# Editing an antibody against a Nocardia response regulator

The target is a response regulator transcription factor from Nocardia, and the sequence here may be just one domain of it. The site is largely helical, mixing charged and hydrophobic side chains, with neighboring loops along its edges.

Target sequence: MTTVSFATHSNHSATLTRRERGIVALAAQGMSNRDIAERLFISIRTVENHLQRSYHKLGIHSRHELCDAAERMRAAV

Starting antibody Fv: VH: EVQLQQSGAELVRPGASVKLSCKASGYSLTDLIIHWVKQTPVHGLEWIGAIDADEGRTVYNQKFKGKATLTADISSTTAYMELRSLTSEDSAVYFCISTEWDFSSDYWGQGTTLTVSS VL: DIVMTQSPSSLAVSAGEKVTLSCKSSQSLSSSNGRIFFLAWYQQKPGLSPTLLIYWASNRASGVPDRFTGSGSGTDFTLTITSVQAEDLAVYYCKQYYKLPTFGGGTKLEIK

In silico complex, binder last:
């Protein structure tokens, strides 16, 4: 399974925290918020909060947009 | 890269307690989850627990509840594990570990050897 | 707890040979969508800390040579080492992180 690296095309990937980048990467792999929460030993609400902050920083509105972007990146290779 | 420097070997008597340290460099502890693992020849690798210093959350292997206490000091970038009521069964090498949030990398300390001897 | 069973417990092979190590879990390690398996492989060389070889059952960690391949699904997982090298002398552990982590008992690999 290929890991998808999520960063903006500019220095805006530096605005995602290390935790945010990791959680975004897991979500882009298709893991549910529950899957993510259980593996990281954090609450589902914490996962949701990190994802919402990440969506704002990435200029997107939902997990669907995140997963669509990840699918486009995999297809373009 | 995260680097984890663990405290030196310990020789202690049964019934005592010991506090092992794990100093992180390269990142704040609030960017990390620190795991602890015990290694013995008989049981191999056993996960003890984890601490998220940002949320102040700890999770323990049930086997080690009451034996191990995990803490973190953000200002010194150091995680700690206290082991209490030591017996010879606690003699082991103990590792601290930081795992990337996407699980793609682990950073292991060099290990601390604990010997409990009467 | 999820029990992880590794086999064989040890083996010795000549350099250049292919090695296959088995790891079986007492429960499925599959994600909710069925595509990801929460299984990792570690290498521990004598006197050193373990290092991550494989995560999510089949992804090589950075810097891990192509001769290391993780595969499997569900409850049955395999680490394959093609063309074993002298520096591959180590104990190999699998770890599940589907629930609270547990490790297999390890497989000791010796190079003749």
């Amino acid at each position: 399974m290929t890991t998808v690296s999520f960063a903006t095309h500019s220095n805006h990937s530096a605005t995602l925290t290390r935790r945010e980048r990791g959680i975004v990467a897991l979500a882009a792999q298709g893991m549910s918020n529950r899957d993510i929460a259980e593996r990281l030993f954090i609450s589902i609400r914490t996962v949701e909060n990190h994802l919402q902050r990440s969506y704002h920083k990435l200029g997107i509105h939902s997990r669907h947009e995140l997963c669509d972007a990840a699918e486009r990146m995999r297809a373009a290779v | 890269e995260v680097q984890l420097q663990q405290s030196g070997a310990e020789l202690v008597r049964p019934g005592a307690s010991v506090k092992l340290s794990c100093k992180a460099s390269g990142y704040s502890l609030t960017d990390l989850i620190i795991h602890w693992v015990k290694q013995t020849p008989v049981h191999g690798l056993e996960w003890i627990g984890a601490i998220d210093a940002d949320e102040g959350r700890t999770v323990y292997n049930q086997k080690f509840k009451g034996k191990a206490t995990l803490t973190a000091d953000i200002s010194s970038t150091t995680a700690y594990m206290e082991l209490r009521s030591l017996t010879s069964e606690d003699s082991a090498v103990y590792f601290c570990i930081s795992t990337e949030w996407d699980f793609s990398s682990d950073y292991w300390g060099q290990g601390t050897t604990l010997t409990v001897s009467s | 707890d999820i029990v992880m069973t590794q086999s064989p417990s040890s083996l010795a092979v000549s350099a250049g040979e292919k090695v296959t190590l088995s790891c079986k879990s007492s429960q499925s390690l599959s994600s909710s969508n069925g595509r990801i398996f929460f299984l990792a492989w570690y290498q521990q060389k004598p006197g050193l800390s373990p290092t991550l070889l494989i995560y999510w059952a089949s992804n090589r960690a950075s810097g891990v040579p192509d001769r290391f391949t993780g595969s499997g699904s569900g409850t049955d997982f395999t680490l394959t080492i093609t063309s074993v090298q002298a520096e591959d002398l180590a104990v190999y552990y699998c770890k599940q992180y589907y629930k609270l982590p547990t490790f297999g008992g390890g497989t000791k690999l010796e190079i003749k």

Every structure and effect on binding below comes from a prediction model, so treat them as informed guesses rather than measurements.

Numbering runs sequentially along each chain. Antibody residues carry VH or VL, and all others belong to the target. Each step edits the current lead, the best design so far, and is compared with it.

## Step 1: VH D52N + VH W101Y + VL Y97F

VH D52 forms a salt bridge with R19, VH W101 lies against R18, R19, G22 and L40, and VL Y97 grazes R39. What comes of removing a charge and changing two rings?

Result: A predicted gain, making this the current lead. VH N52 hydrogen bonds to the L40 backbone, VH Y101 trades R18 for I23, and VL F97 bonds to R39 through its backbone. VH D31 picks up a salt bridge to R19, which may offset the lost one. No single edit can claim the credit.

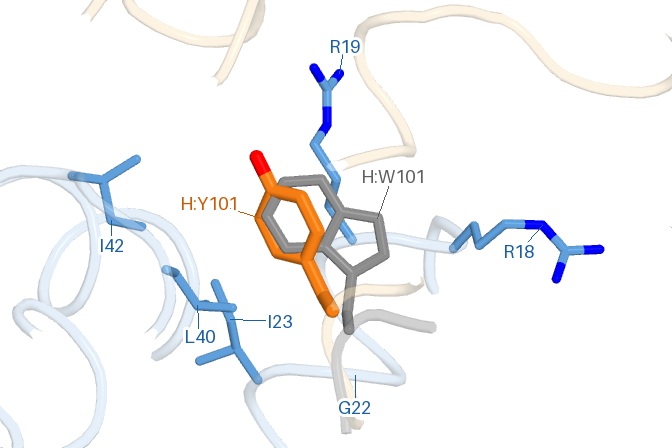
VH W101Y near R19, G22, I23 and L40, with the old side chain gray, the new one orange and target residues blue. In every panel, a dashed line is a polar contact in that particular model; only those that persist from model to model count as bonds in the text.

## Step 2: VH N52S + VH Y101S + VH F103W

VH N52 bonds to the L40 backbone, VH Y101 covers R19, G22, I23 and L40, and VH F103 rests on L26, R39 and L40. How do two smaller residues and a bigger ring fare?

Result: The modelled interaction gets weaker, so the edits are dropped. VH S52 loses the hydrogen bond, VH S101 reaches only G22 and L40, and VH W103 finds no new partners. Serine probably leaves too much surface uncovered.

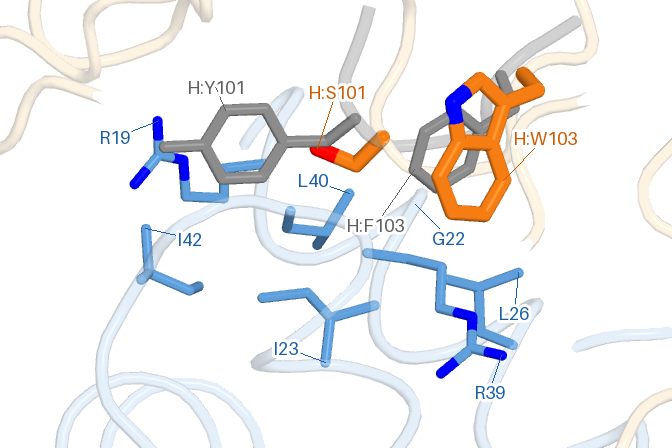
VH Y101S + VH F103W near G22, I23, L26, R39 and L40.

## Step 3: VH D102S + VL Y98A

VH D102 sits against G22, while VL Y98 bonds to R39 through its backbone. What happens when both shrink?

Result: This design is more likely to bind, by the model, and becomes the current lead. VH S102 just brushes G22 and L26, and VL A98 keeps the backbone bond, which needs no ring. Removing a charge beside a nonpolar patch may help, though the contacts offer no clear explanation.

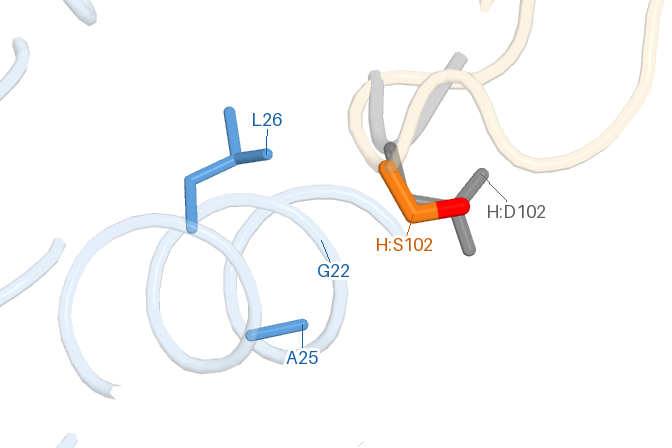
VH D102S beside G22, A25 and L26.

## Step 4: VH F103H + VL I36H

VH F103 contacts L26, R39 and L40, and VL I36 leans on Q29 and M31. Does histidine suit these spots?

Result: Predicted binding is about the same, and the lead stays. VH H103 bonds to the R39 backbone but leaves both leucines. VL H36 adds contact with M1 and a hydrogen bond to Q29. Polar gains may balance the lost hydrophobic contact.

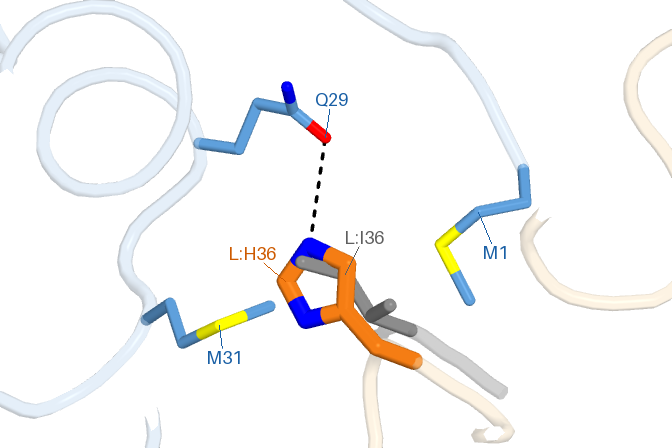
VL I36H with M1, Q29 and M31.

## Step 5: VH T30L + VL N33H + VL R35D

VH T30 bonds to R19 through its backbone, and VL N33 bonds to the G30 backbone. VL R35 pairs with E71 but lies near the like-charged R74. What follows from two larger residues and a charge reversal?

Result: The model sees little difference, so nothing is kept. Both hydrogen bonds survive, while VL D35 has no lasting target contact. Losing an attraction along with a repulsion may even out.

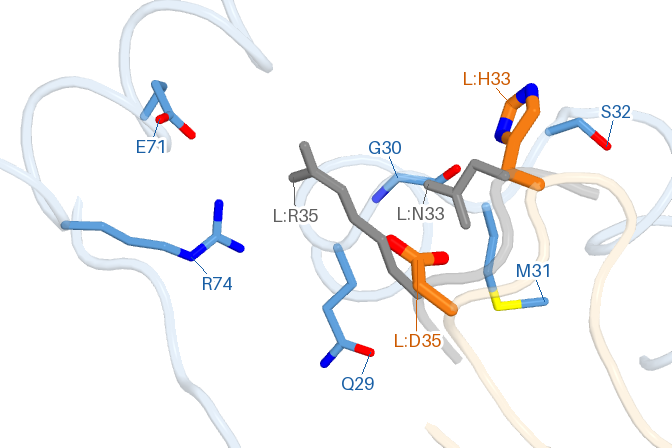
VL N33H + VL R35D, shown with G30, E71 and R74.

## Step 6: VH D31E + VH I33L + VH Y101K

VH D31 touches R18 and pairs with R19, VH I33 contacts L40 and F41, and VH Y101 spans R19, G22, I23 and L40. How does the site take two conservative swaps and a lysine?

Result: A large predicted loss, and the lead is unchanged. VH E31 pairs with R18 instead, and VH L33 keeps the same partners. VH K101 holds on to L40 but brings positive charge near R19, making it the likeliest culprit. Bonds from VH D54 to H50 and VH E55 to S43 also vanish.

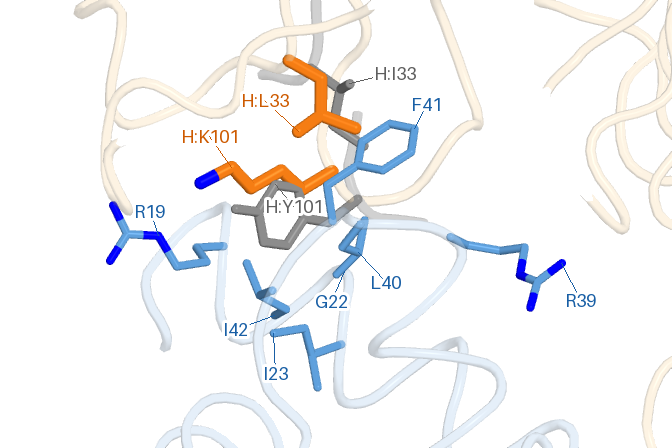
VH Y101K + VH I33L around R19, I23, L40 and F41.

## Step 7: VH Y27F + VH T30S

VH Y27 rests against R18, and VH T30 makes its backbone bond to R19. Does trimming them matter?

Result: Expected affinity hardly moves, and the lead stands. VH F27 still meets R18, while VH S30 only skims R19. Neither the tyrosine hydroxyl nor that backbone bond seems essential.

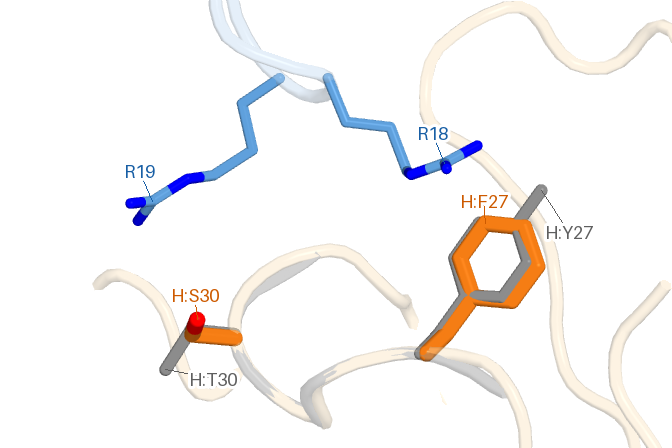
VH Y27F + VH T30S next to R18 and R19.

## Step 8: VH Y101L + VL A98S

VH Y101 lies across R19, G22, I23 and L40, and the VL A98 backbone bonds to R39. What do leucine and serine offer here?

Result: The pair is expected to reduce affinity and is set aside. VL S98 preserves the bond, but VH L101 loses I23 and L40, and the VH D31 salt bridge to R19 goes too. Hydrophobicity alone may not replace the reach of a flat ring.

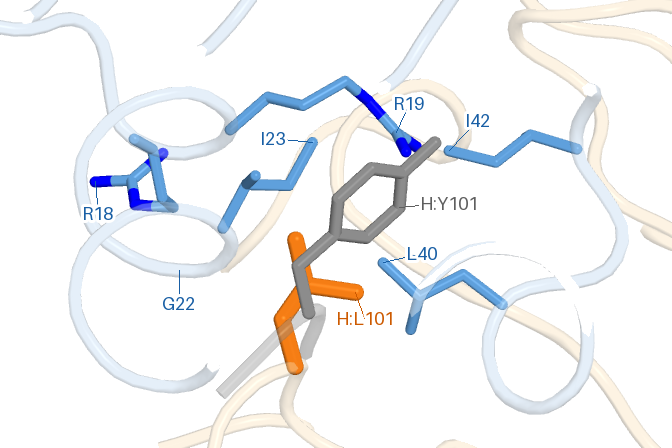
VH Y101L, shown with R19, G22, I23 and L40.

## Step 9: VH D54N + VH V59W

VH D54 makes a salt bridge with R19 and a hydrogen bond with H50, while VH V59 touches F41. What is the effect of a neutral amide and a bulky ring?

Result: The design is less likely to bind, by the model, so the lead holds. VH N54 has no stable target contact. VH W59 still meets F41, but VH I33 and VH N52 let go of L40. The missing charge, the added bulk or both could be responsible.

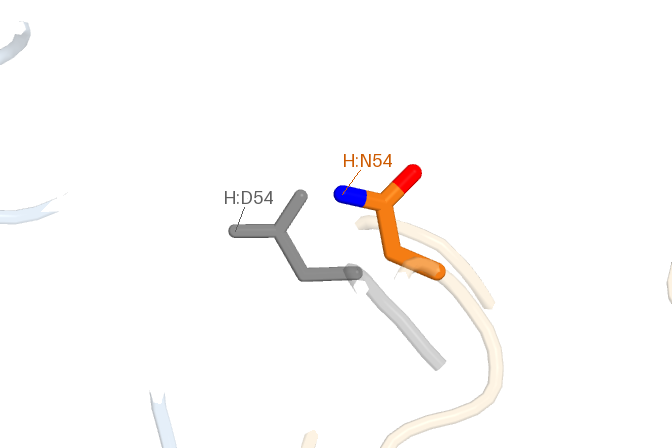
VH D54N, with the old binder overlaid on the new pose and no target residue near enough to draw.

## Step 10: VH T30I + VL I36R + VL F38W

VH T30 has its backbone bond to R19, VL I36 contacts Q29 and M31, and VL F38 meets M31, D35 and R39. Do larger side chains change anything?

Result: The modelled interaction is about as strong as before, and the edits are left behind. VH I30 rests against R19, VL R36 hydrogen bonds to Q29, and VL W38 keeps the same neighbors. These positions appear to have room to spare.

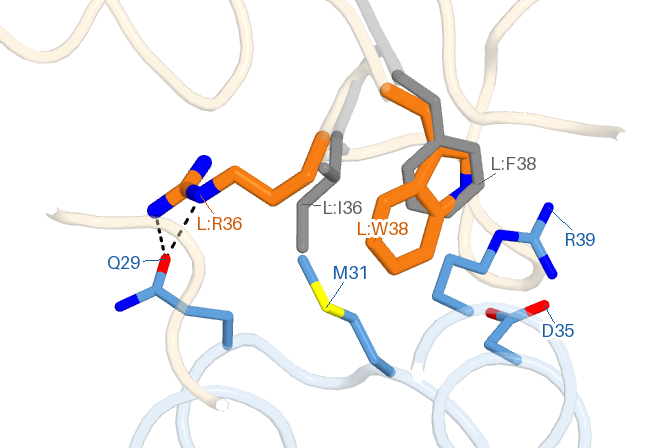
VL F38W + VL I36R against Q29, M31, D35 and R39.

## Step 11: VH D54E + VL N33S

VH D54 engages R19 and H50, and VL N33 bonds to the G30 backbone. What if the first grows and the second shrinks?

Result: The edits are expected to enhance affinity, and they join the current lead. VH E54 keeps the H50 bond and still touches R19, though without the salt bridge. VL S33 retains the G30 bond, and VH T30 gains a further hydrogen bond to R19. A longer acid may fit more comfortably, but neither edit is tested alone.

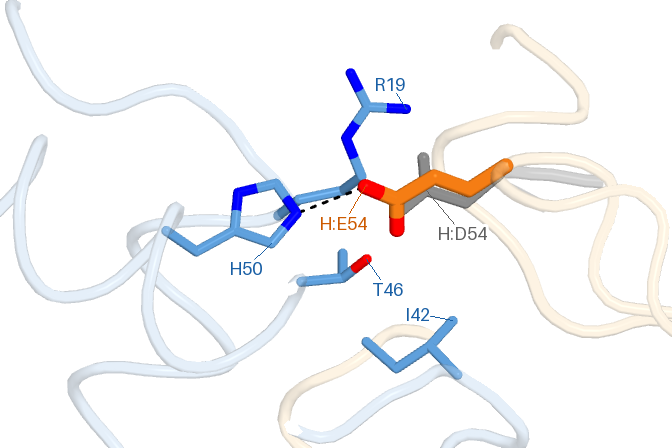
VH D54E among R19, I42, T46 and H50.

## Step 12: VH L32M + VL S32E + VL R35L

VH L32 has no regular target contact, VL S32 hydrogen bonds to the target's S32 and D35, and VL R35 sits near R74. What does shifting the charges on this VL loop do?

Result: No appreciable predicted change, so the lead remains. VL E32 forms a salt bridge with R34 but also approaches the negative D35, and the effects may cancel. VH M32 and VL L35 make no steady contacts.

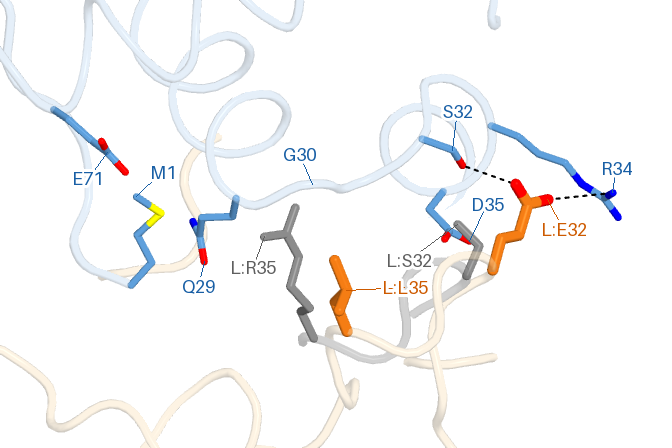
VL S32E + VL R35L, shown with the target's S32, R34, D35 and E71.

## Step 13: VH T30I + VH G56N + VL S32E

VH T30 hydrogen bonds to R19, VH G56 stays clear of the target, and VL S32 bonds to the target's S32 and D35. How does this combination compare?

Result: It is about as likely to bind, by the model, and is not adopted. VH I30 swaps hydrogen bonds for simple contact with R19, suggesting those bonds count for little. VH N56 finds no partner, and VL E32 again meets both R34 and D35.

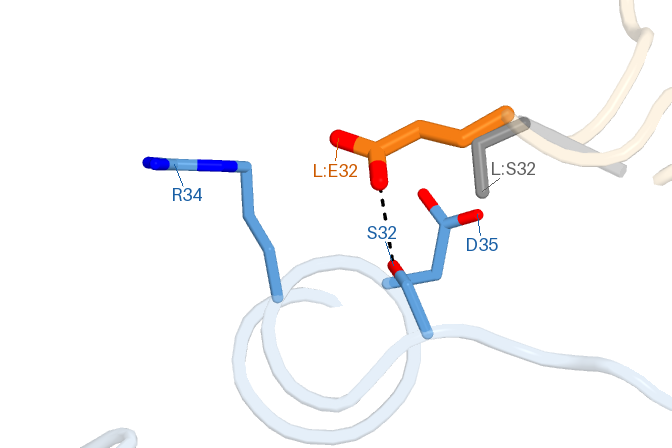
VL S32E facing the target's S32, R34 and D35.

## Step 14: VH L32M + VL S32E

VH L32 lacks a target partner, and VL S32 bonds to the target's S32 and D35. What happens to the edits of step 12 when VL R35 is left in place?

Result: Predicted affinity stays level, and the lead is retained. VL E32 makes the same mixed contacts, and VH M32 still makes none. The similar outcome suggests VL R35L matters little.

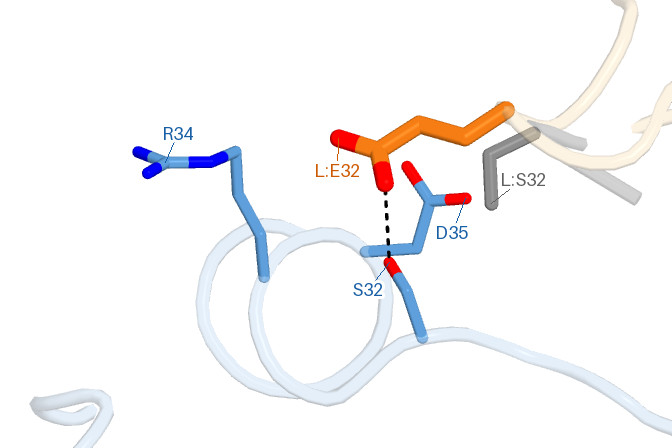
The target's S32, R34 and D35 around VL S32E.

## Step 15: VH E55I + VH S102D + VL S32D

VH E55 touches I42 and hydrogen bonds to S43 and T46. VH S102 lightly meets G22 and L26, and VL S32 bonds to the target's S32 and D35. What comes of removing one acid and adding two?

Result: A predicted loss, so these edits are discarded. VH I55 keeps only I42, since its side chain cannot hydrogen bond. VH D102 returns against G22, undoing part of step 3, and VL D32 pairs with R34 while crowding D35 with like charge. Any of the three could contribute.

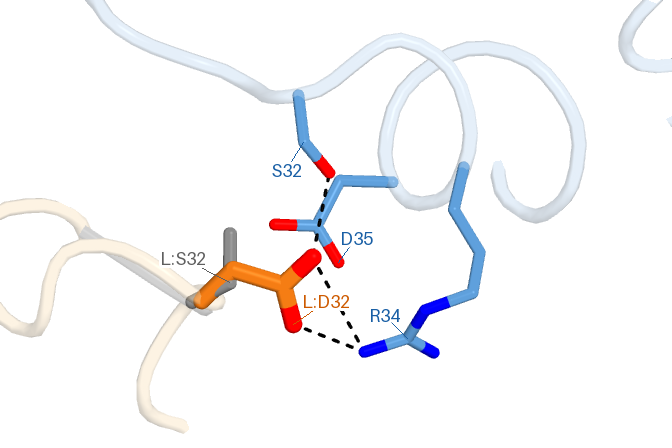
VL S32D near the target's S32, R34 and D35.

## Step 16: VL S32E + VL I36V

VL S32 bonds to the target's S32 and D35, and VL I36 lies against Q29 and M31. How does glutamate pair with a shorter hydrophobic residue?

Result: The modelled interaction is essentially unchanged, and the lead stays put. VL V36 reaches both of isoleucine's partners, while VL E32 repeats its apparent trade between attraction and repulsion.

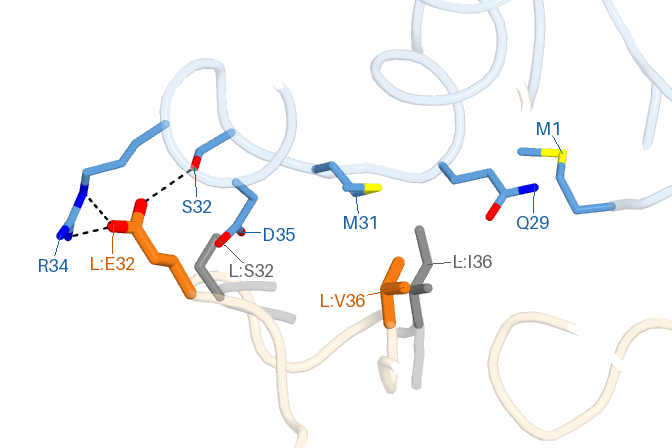
VL S32E + VL I36V with the target's Q29, M31, R34 and D35.

## Step 17: VL S32E + VL R35L

VL S32 has its bonds to the target's S32 and D35, and VL R35 lies close to R74. How do these edits behave without VH L32M?

Result: Neither a predicted gain nor a loss, so they are not kept. VL E32 sits by R34 and D35, and VL L35 grazes Q29. Relieving the like-charge approach to R74 seems to buy little.

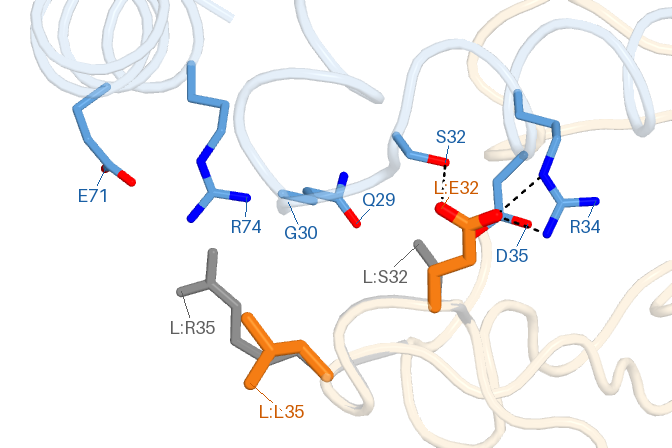
VL S32E + VL R35L, shown with Q29, R34, D35 and R74.

## The final design

The best design is the lead from step 11, carrying VH D52N + VH D54E + VH W101Y + VH D102S + VL N33S + VL Y97F + VL Y98A. By the model, it is far more likely to bind than the start, and its interface is predicted with confidence.

Final sequences: VH: EVQLQQSGAELVRPGASVKLSCKASGYSLTDLIIHWVKQTPVHGLEWIGAINAEEGRTVYNQKFKGKATLTADISSTTAYMELRSLTSEDSAVYFCISTEYSFSSDYWGQGTTLTVSS VL: DIVMTQSPSSLAVSAGEKVTLSCKSSQSLSSSSGRIFFLAWYQQKPGLSPTLLIYWASNRASGVPDRFTGSGSGTDFTLTITSVQAEDLAVYYCKQFAKLPTFGGGTKLEIK

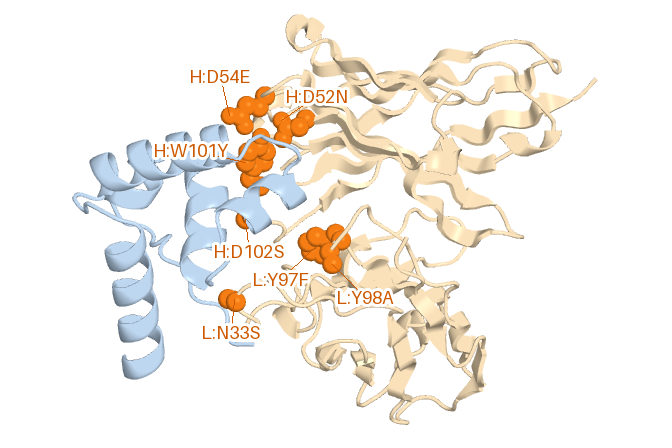
The final complex, with the target pale blue, the binder pale orange and side chains that differ from the start as orange spheres.

## What this target wants

Since edits came in groups, preferences at single positions are inferences. The predictions favor a hydrophobic center, with tyrosine at VH 101 across R19, G22, I23 and L40, and a ring at VH 103 beside R39. VH I33, VH A50 and VH V59 supply modest nonpolar side chains around F41.

Around that center, they favor acids: VH D31 for R18 and R19, VH E54 for H50, and VH E55 for S43 and T46. Neutral VH N52 bonds to the L40 backbone, VL F97 and VL A98 hold R39 through their own backbones, and small serines suit VH 102 and VL 33.

VH 30 and VL 32, 35 and 36 tolerate varied side chains with no clear predicted benefit. The predictions argue against losing the ring at VH 101, above all to a positive charge beside R19. They also caution against removing the acids at VH 54 and 55, adding bulk at VH 59, or restoring aspartate at VH 102.